# Fitting a helical minibinder to a TPR protein

The starting design is a 63-residue, three-helix minibinder set against a TPR repeat-containing protein from Nitratireductor pacificus.

Target: MMHEELKPTEQAAFDRANRGIELGVDAKHAQSLEEWRAATEIVGSGDVREDLAQWVKSGYGAALYDTGAYAEAIEIALETLQWSEAQRSVLSLLTVARSQLALGYTDAAKPYLQKIHERIGADIYEQFEDDKHATIRSAL

Starting binder: MRSIRIKVKNEAKQLAPFYKKVGGEARAQLLKLLKKIVRKLLPDGEDEDIEELIKEVLEELEQ

Structure prediction before any mutation:
Amino acid sequence: MMHEELKPTEQAAFDRANRGIELGVDAKHAQSLEEWRAATEIVGSGDVREDLAQWVKSGYGAALYDTGAYAEAIEIALETLQWSEAQRSVLSLLTVARSQLALGYTDAAKPYLQKIHERIGADIYEQFEDDKHATIRSAL
Amino acid sequence: MRSIRIKVKNEAKQLAPFYKKVGGEARAQLLKLLKKIVRKLLPDGEDEDIEELIKEVLEELEQ
Repeated sequence: MMHEELKPTEQAAFDRANRGIELGVDAKHAQSLEEWRAATEIVGSGDVREDLAQWVKSGYGAALYDTGAYAEAIEIALETLQWSEAQRSVLSLLTVARSQLALGYTDAAKPYLQKIHERIGADIYEQFEDDKHATIRSAL
Repeated sequence: MRSIRIKVKNEAKQLAPFYKKVGGEARAQLLKLLKKIVRKLLPDGEDEDIEELIKEVLEELEQ
């Protein structure tokens, strides 16, 4: 039913993604992105669990956003959006909305902001910098 | 303290979708990572507060 252990390839991607998370918490976003990129390359080679591949890619999208690679972050996050929502996670939605707002695409961000608000309510404001809050209020 | 809790929850939400689907060793690795994150963010935090935050995050991950 559940798989208890990861194959060596899966374990390698998992370890790199965990390093990416740790580095991201330390605000070492460039180093974090390189770990997430390596993890994404591993899962992209195939022969890995689909849930791991989707999870790694969703984290990679967020790491792209953290470095300012907004267009690429949108592209990657859209690929994982359906999976992320099925897991009741707003991570991919946040990556898309945050990146679109950073690019000035306020109208494009509105449906994503509305969906995030449907999921987490007022907690949406904690997910964005203060200077985005007026824009979010207008979109909701 | 509130902003730190939000930060830990945001990072843990990257873990949540996969955490429910992995077995004991991988789950233990995720727990160790969460503990490292919390200790970095709360170096002077009391053990009771750290454990409560981890418990809250783990409960969210299992939903």

On the binder's first helix, Phe18 nestles among target Phe14, Arg49, Asp51, Leu52 and Trp55. On the second, Ala26, Gln29 and Leu30 gather around target Phe14, while binder Leu33, Ile37 and Lys40 follow the target helix from Asn18 to Asp26.

All structures and outcomes here are computed predictions, judged at the interface rather than measured. Each variant carries substitutions in the binder and is compared with the reference, the best design so far.

## The two contact helices

Glu11Lys, Phe18Leu and Leu33Tyr together rank far worse than the start. The variant has no reliable placement on the target, so its contacts are unknown. Losing the well-surrounded Phe18 ring is a plausible cause, though the other substitutions also alter contact residues.

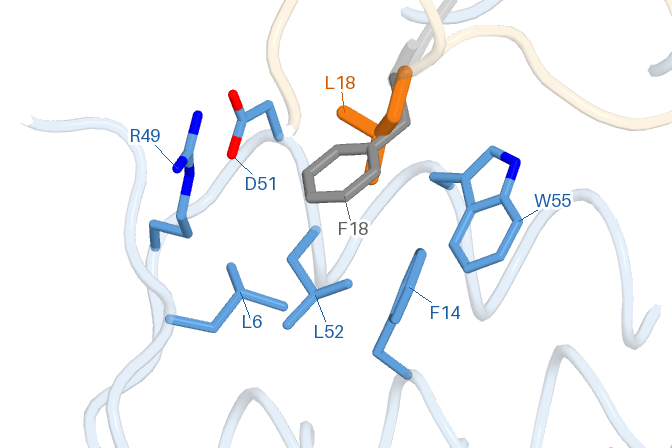
Phe18Leu near target Phe14, Leu52 and Trp55, with the old side chain gray, the new one orange and target residues blue. Only one of the repeated predictions is pictured each time, with dashes for its possible hydrogen bonds; the text goes by what most predictions agree on, which may be fewer bonds.

Asn10Pro with Leu41Tyr ranks worse, and its position is uncertain too. Binder Asn10 hydrogen-bonds to target Gln127, whereas Leu41 only grazes target Val25. Proline removes that bonding side chain and may distort the first helix.

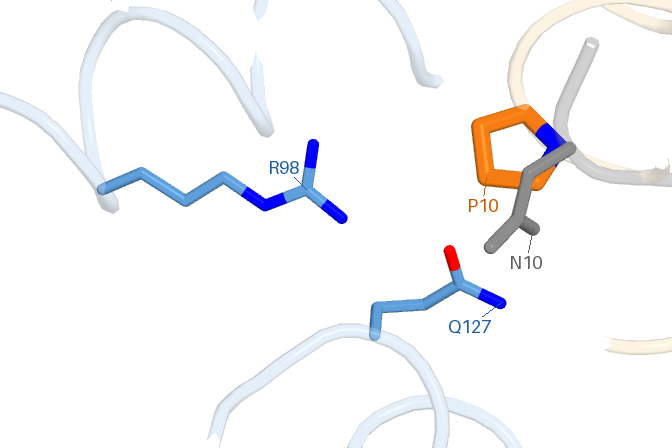
Asn10Pro, overlaid on the earlier design's pose, with target Arg98 and Gln127.

Combining Ala26Leu, Lys40Leu and Leu41Phe ranks far worse, with no dependable model of the complex. In the reference, Ala26 rests against target Leu6 and Phe14, and Lys40 forms salt bridges with target Glu22 and Asp26. Leucine cannot replace that charge, which may contribute to the drop.

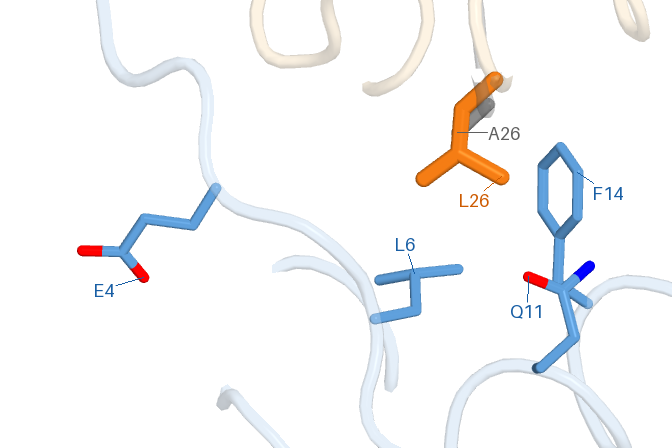
Ala26Leu with target Leu6, Gln11 and Phe14.

## Around target Phe14 and its helix

The variant with Ile6Val, Arg27Tyr and Gln29Ala ranks far worse and cannot be placed with confidence. Alanine lacks the amide that binder Gln29 uses to bond with target Gln11, and offers target Phe14 less surface. Valine also shortens a side chain that meets target Glu126, so either loss could matter.

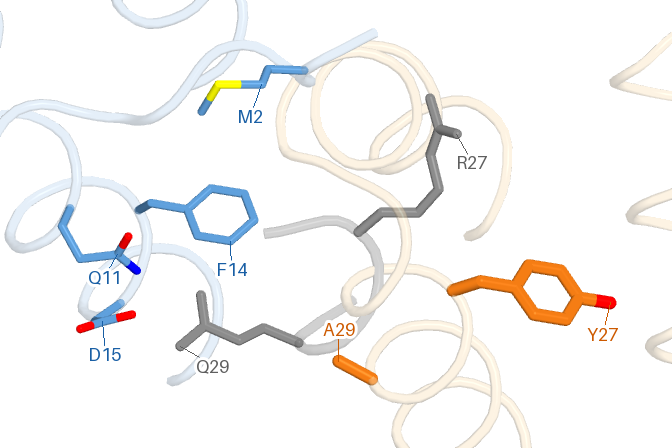
Gln29Ala and Arg27Tyr with target Gln11, Phe14 and Asp15.

Glu11Gln plus Leu30Arg also ranks far worse. The original residues lie against target Val25 and Phe14, respectively. No trustworthy pose emerges, but a long, charged arginine may fit poorly where leucine makes a nonpolar contact.

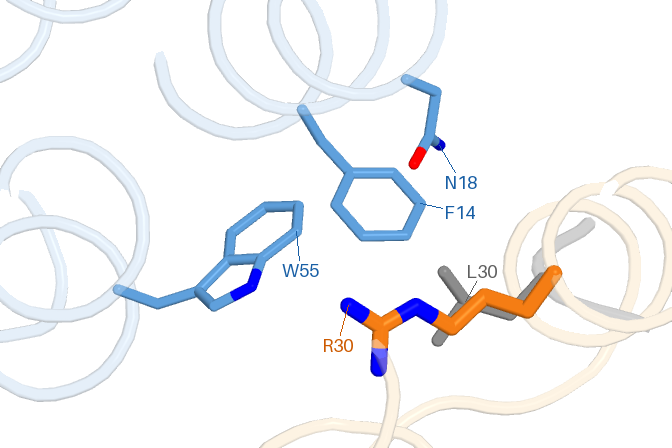
Leu30Arg with target Phe14, Asn18 and Trp55.

Pairing Val8Ile with Leu30Phe ranks worse and leaves the docking unresolved. Binder Val8 has no steady target contact. Phenylalanine keeps position 30 hydrophobic, so shape may count beside target Phe14, although the two substitutions cannot be separated.

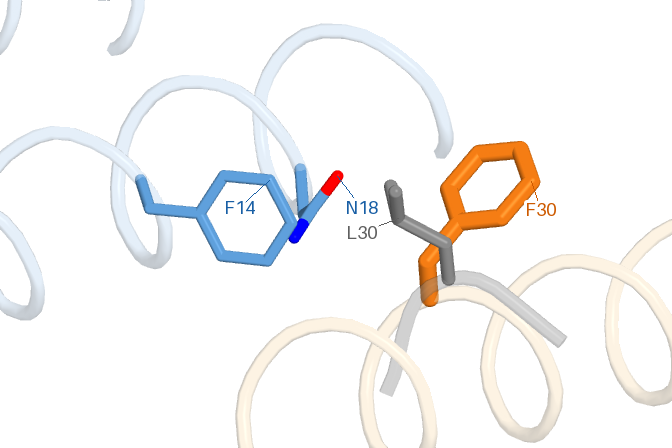
Leu30Phe beside target Phe14 and Asn18.

With Leu15Asp, Leu33Trp and Ile37Trp, the design ranks far worse and has no clear pose. In the reference, Leu33 fits against target Asn18, Ile21 and Glu22, and Ile37 against target Val25. Tryptophans may crowd these sites, while aspartate puts a charge where binder Leu15 brushes target Ile21 and Trp55.

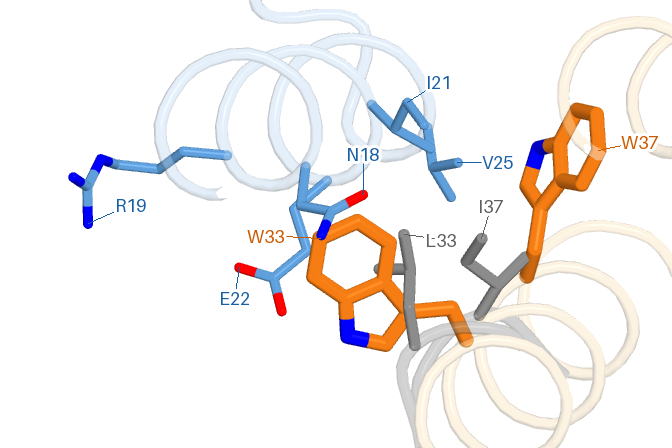
Leu33Trp and Ile37Trp along target Asn18, Ile21, Glu22 and Val25.

Leu30Ile and Lys36Pro rank far worse, again without a reliable arrangement. Binder Lys36 only skims target Glu22, but a proline there could disrupt the second helix. Isoleucine also changes the branching next to target Phe14.

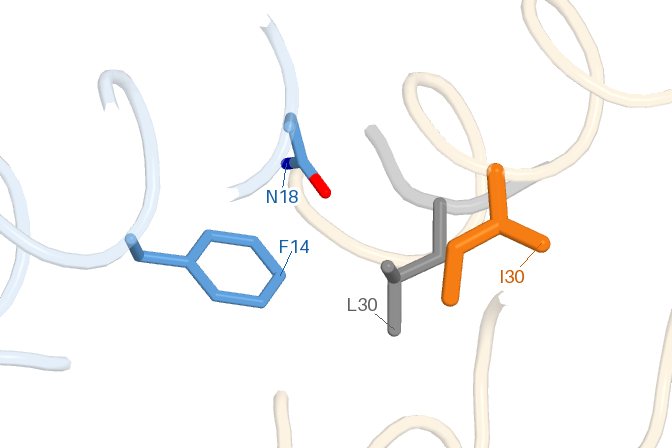
Leu30Ile beside target Phe14 and Asn18.

Phe18Tyr, Lys20Arg and Leu33Glu likewise rank far worse, so the start remains the reference. The pose is uncertain, but chemistry suggests two liabilities: a hydroxyl added to binder Phe18's largely hydrophobic site, and a negative charge next to target Glu22.

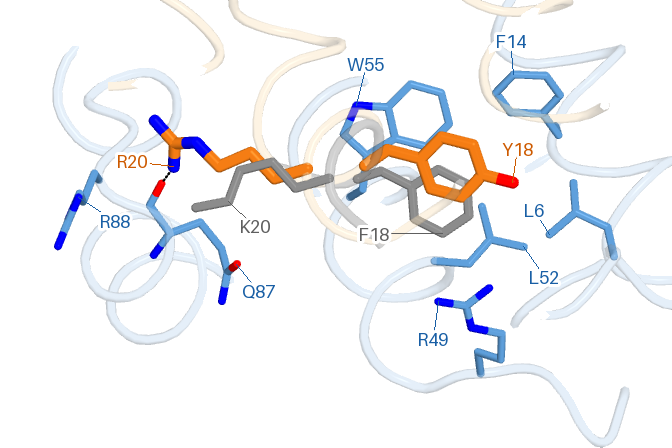
Phe18Tyr and Lys20Arg with target Phe14, Trp55, Gln87 and Arg88.

## The turn between the helices and its flanks

Gly24Pro with Glu25Lys ranks better and becomes the reference. Neither original residue touches the target steadily. Now binder Pro24 brushes target His3 and Glu5, and Lys25 makes a backbone hydrogen bond to that Glu5. Binder Gly23 pairs its backbone with that of target Glu4, and binder Gln29 gains a bond to target Asp15, though binder Lys21 loses its packing against target Asp51. Proline may steady the start of the helix, and lysine plausibly suits the acidic loop opposite.

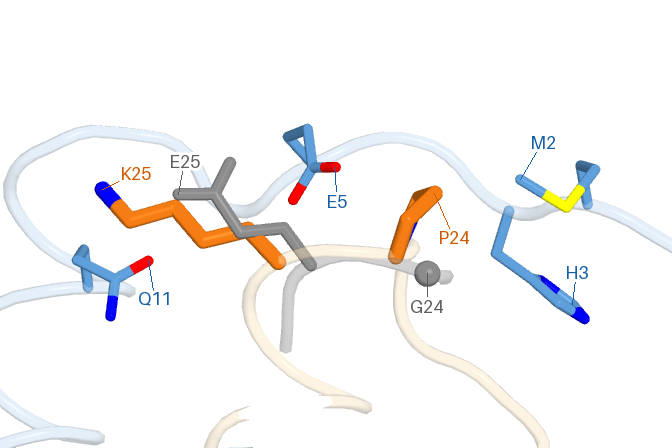
Gly24Pro and Glu25Lys with target Met2, His3 and Glu5.

Against this reference, Lys13Gln with Ala26Leu ranks worse. Gln13 gains only glancing contact with target Ser89, Val90 and Ile120, and Leu26 keeps alanine's partners, target Leu6 and Phe14. Binder Lys21 regains target Asp51, but backbone bonds from binder Lys20, Gly23 and Lys25 to the target's N-terminal loop disappear, perhaps without enough in return.

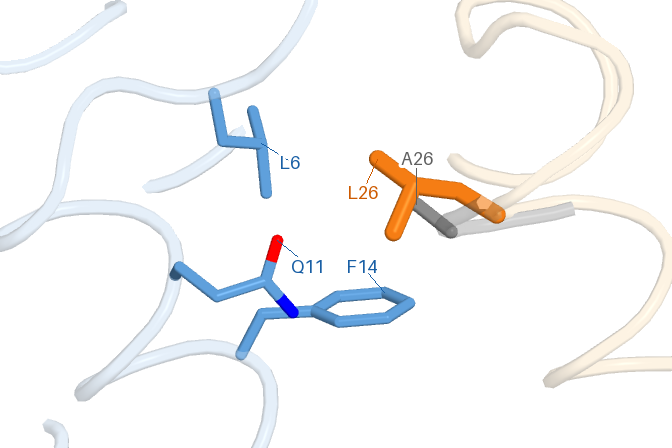
Ala26Leu among target Leu6, Gln11 and Phe14.

Arg2Lys with Leu33Thr ranks worse as well. Binder position 2 has no steady contact either way. Thr33 hydrogen-bonds to target Asn18 and still meets Ile21, but loses leucine's packing against target Asn18 and Glu22. The polar bond appears a poor trade for that coverage.

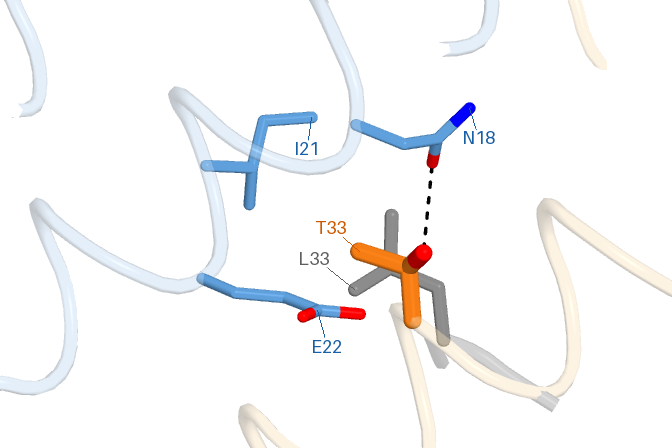
Leu33Thr with target Asn18, Ile21 and Glu22.

Lys21Leu, Leu30Phe and Leu33Val together rank worse. Leu21 keeps the backbone bond to target Arg49 and adds packing against Asp51, while Phe30 stays on target Phe14. The shorter Val33 no longer reaches target Ile21, a possible cause. Elsewhere, binder Gln14 trades its bond to target Trp55 for contact with Val90, and binder Asn10 gains a bond to target Asp123.

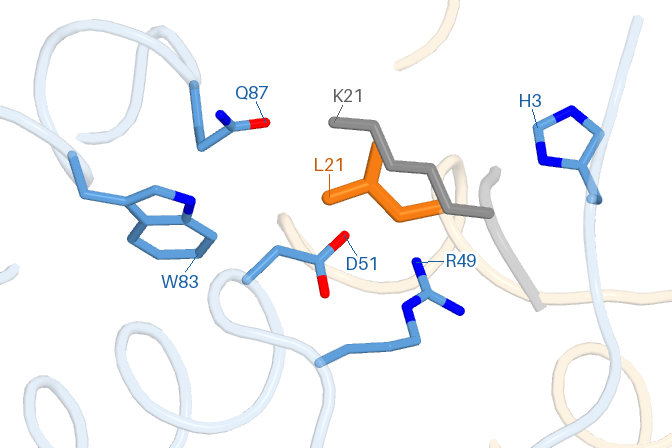
Lys21Leu with target Arg49, Asp51 and Trp83.

The combination of Lys21Leu, Ala26Leu and Gln29Glu ranks far better and is carried forward. Leu21 gives up the bond to target Arg49 and lies against Asp51 and Trp83, while Leu26 meets target Leu6 and Phe14. Binder Glu11 and Leu41 pick up contact with target Val25. Glu29 stays against target Phe14, but loses glutamine's hydrogen bonds and sits near the like-charged target Asp15. The backbone bonds to the target's N-terminal loop are lost too.

Added nonpolar packing may outweigh these costs, but the contacts do not fully explain so large a gain. Each leucine also appears in variants that rank worse, and Gln29Glu is never tried alone, so the credit belongs to the set.

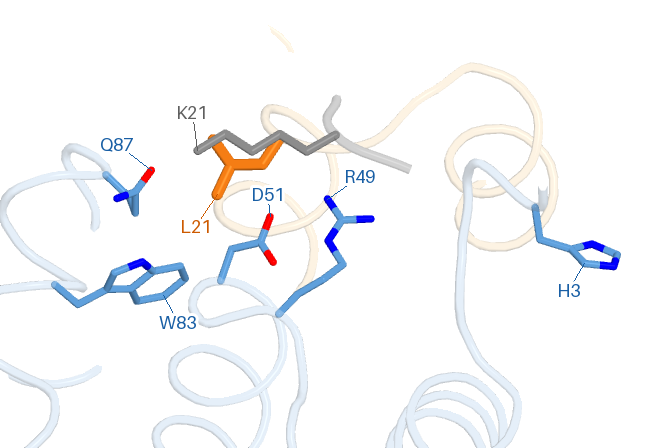
Lys21Leu among target His3, Asp51, Trp83 and Gln87.

## The edges of the interface

Ile6Ala, Glu29Asp and Ile37Tyr rank far worse, with no dependable placement. The first two shorten side chains that reach target Glu126 and Phe14, respectively, and tyrosine adds bulk opposite target Val25. Any of these could spoil the fit.

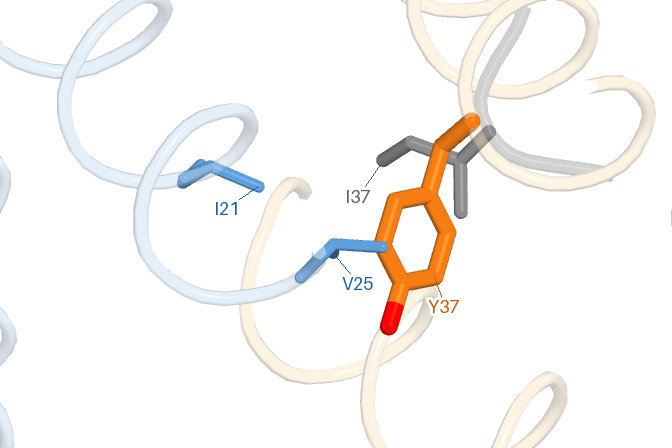
Ile37Tyr, overlaid on the earlier design's pose, with target Ile21 and Val25.

Leu61Ala, Glu62Val and Gln63Arg rank better and are kept. None of the original residues contacts the target steadily, and among the replacements only Arg63 grazes it, at target Arg88. Farther away, binder Lys9 gains a salt bridge with target Glu126, and binder Lys20 settles against target Gln87. The local contacts do not explain the gain, which may be indirect.

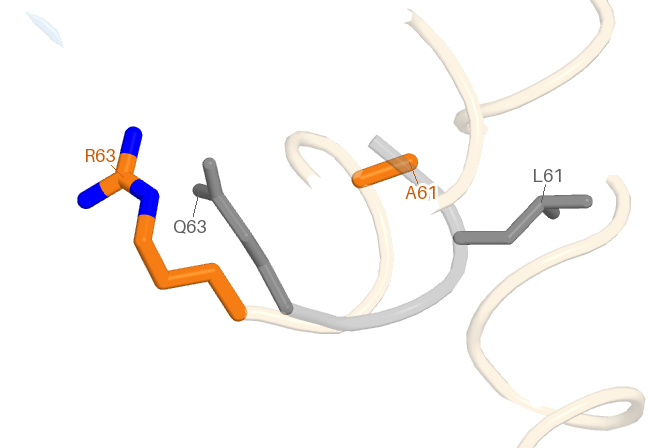
Gln63Arg and Leu61Ala, with no target residue close enough to be drawn.

## The whole interface

This last variant is the best overall, ranking far better than the start with a confidently predicted interface. It carries Lys21Leu, Gly24Pro, Glu25Lys, Ala26Leu, Gln29Glu, Leu61Ala, Glu62Val and Gln63Arg.

Final binder: MRSIRIKVKNEAKQLAPFYKLVGPKLRAELLKLLKKIVRKLLPDGEDEDIEELIKEVLEEAVR

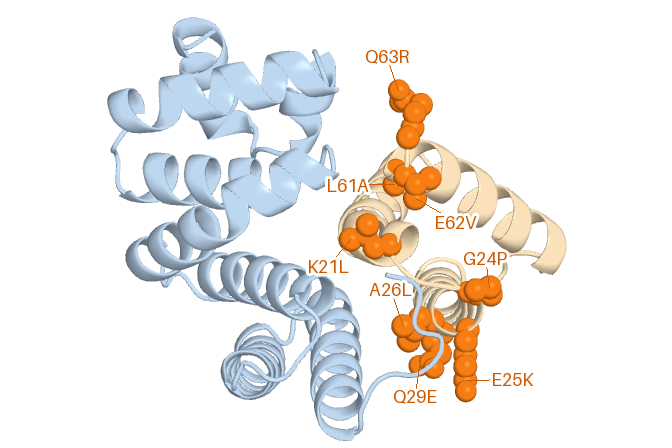
The final complex, with the target pale blue, the binder pale orange and side chains that differ from the start as orange spheres.

The predictions favor a hydrophobic center of well-fitted side chains. Binder Phe18 supplies an aromatic ring among target Phe14, Leu52 and Trp55, and binder Pro17 and Leu21 cover target Trp83. Leucines at binder positions 26 and 30 meet target Phe14, while the medium-sized aliphatic Leu33 and Ile37 cover target Ile21 and Val25. The leucines at 21 and 26 are supported only as a set with Glu29.

Around that center, the favored design has Pro24 at the start of its second helix and polar partners for the target's rim. Binder Asn10 bonds to target Gln127, and lysines face acidic residues: Lys9 at target Asp123 and Glu126, Lys25 at target Glu5, Lys36 at target Glu22 and Lys40 at target Asp26.

The predictions disfavor variants that replace binder Phe18, Leu30 or Leu33, put large aromatics at 37, shorten Ile6, remove the charge at 40 or place proline in the middle of a contact helix. Because every variant combines substitutions, these are patterns to design by, and no single effect is isolated.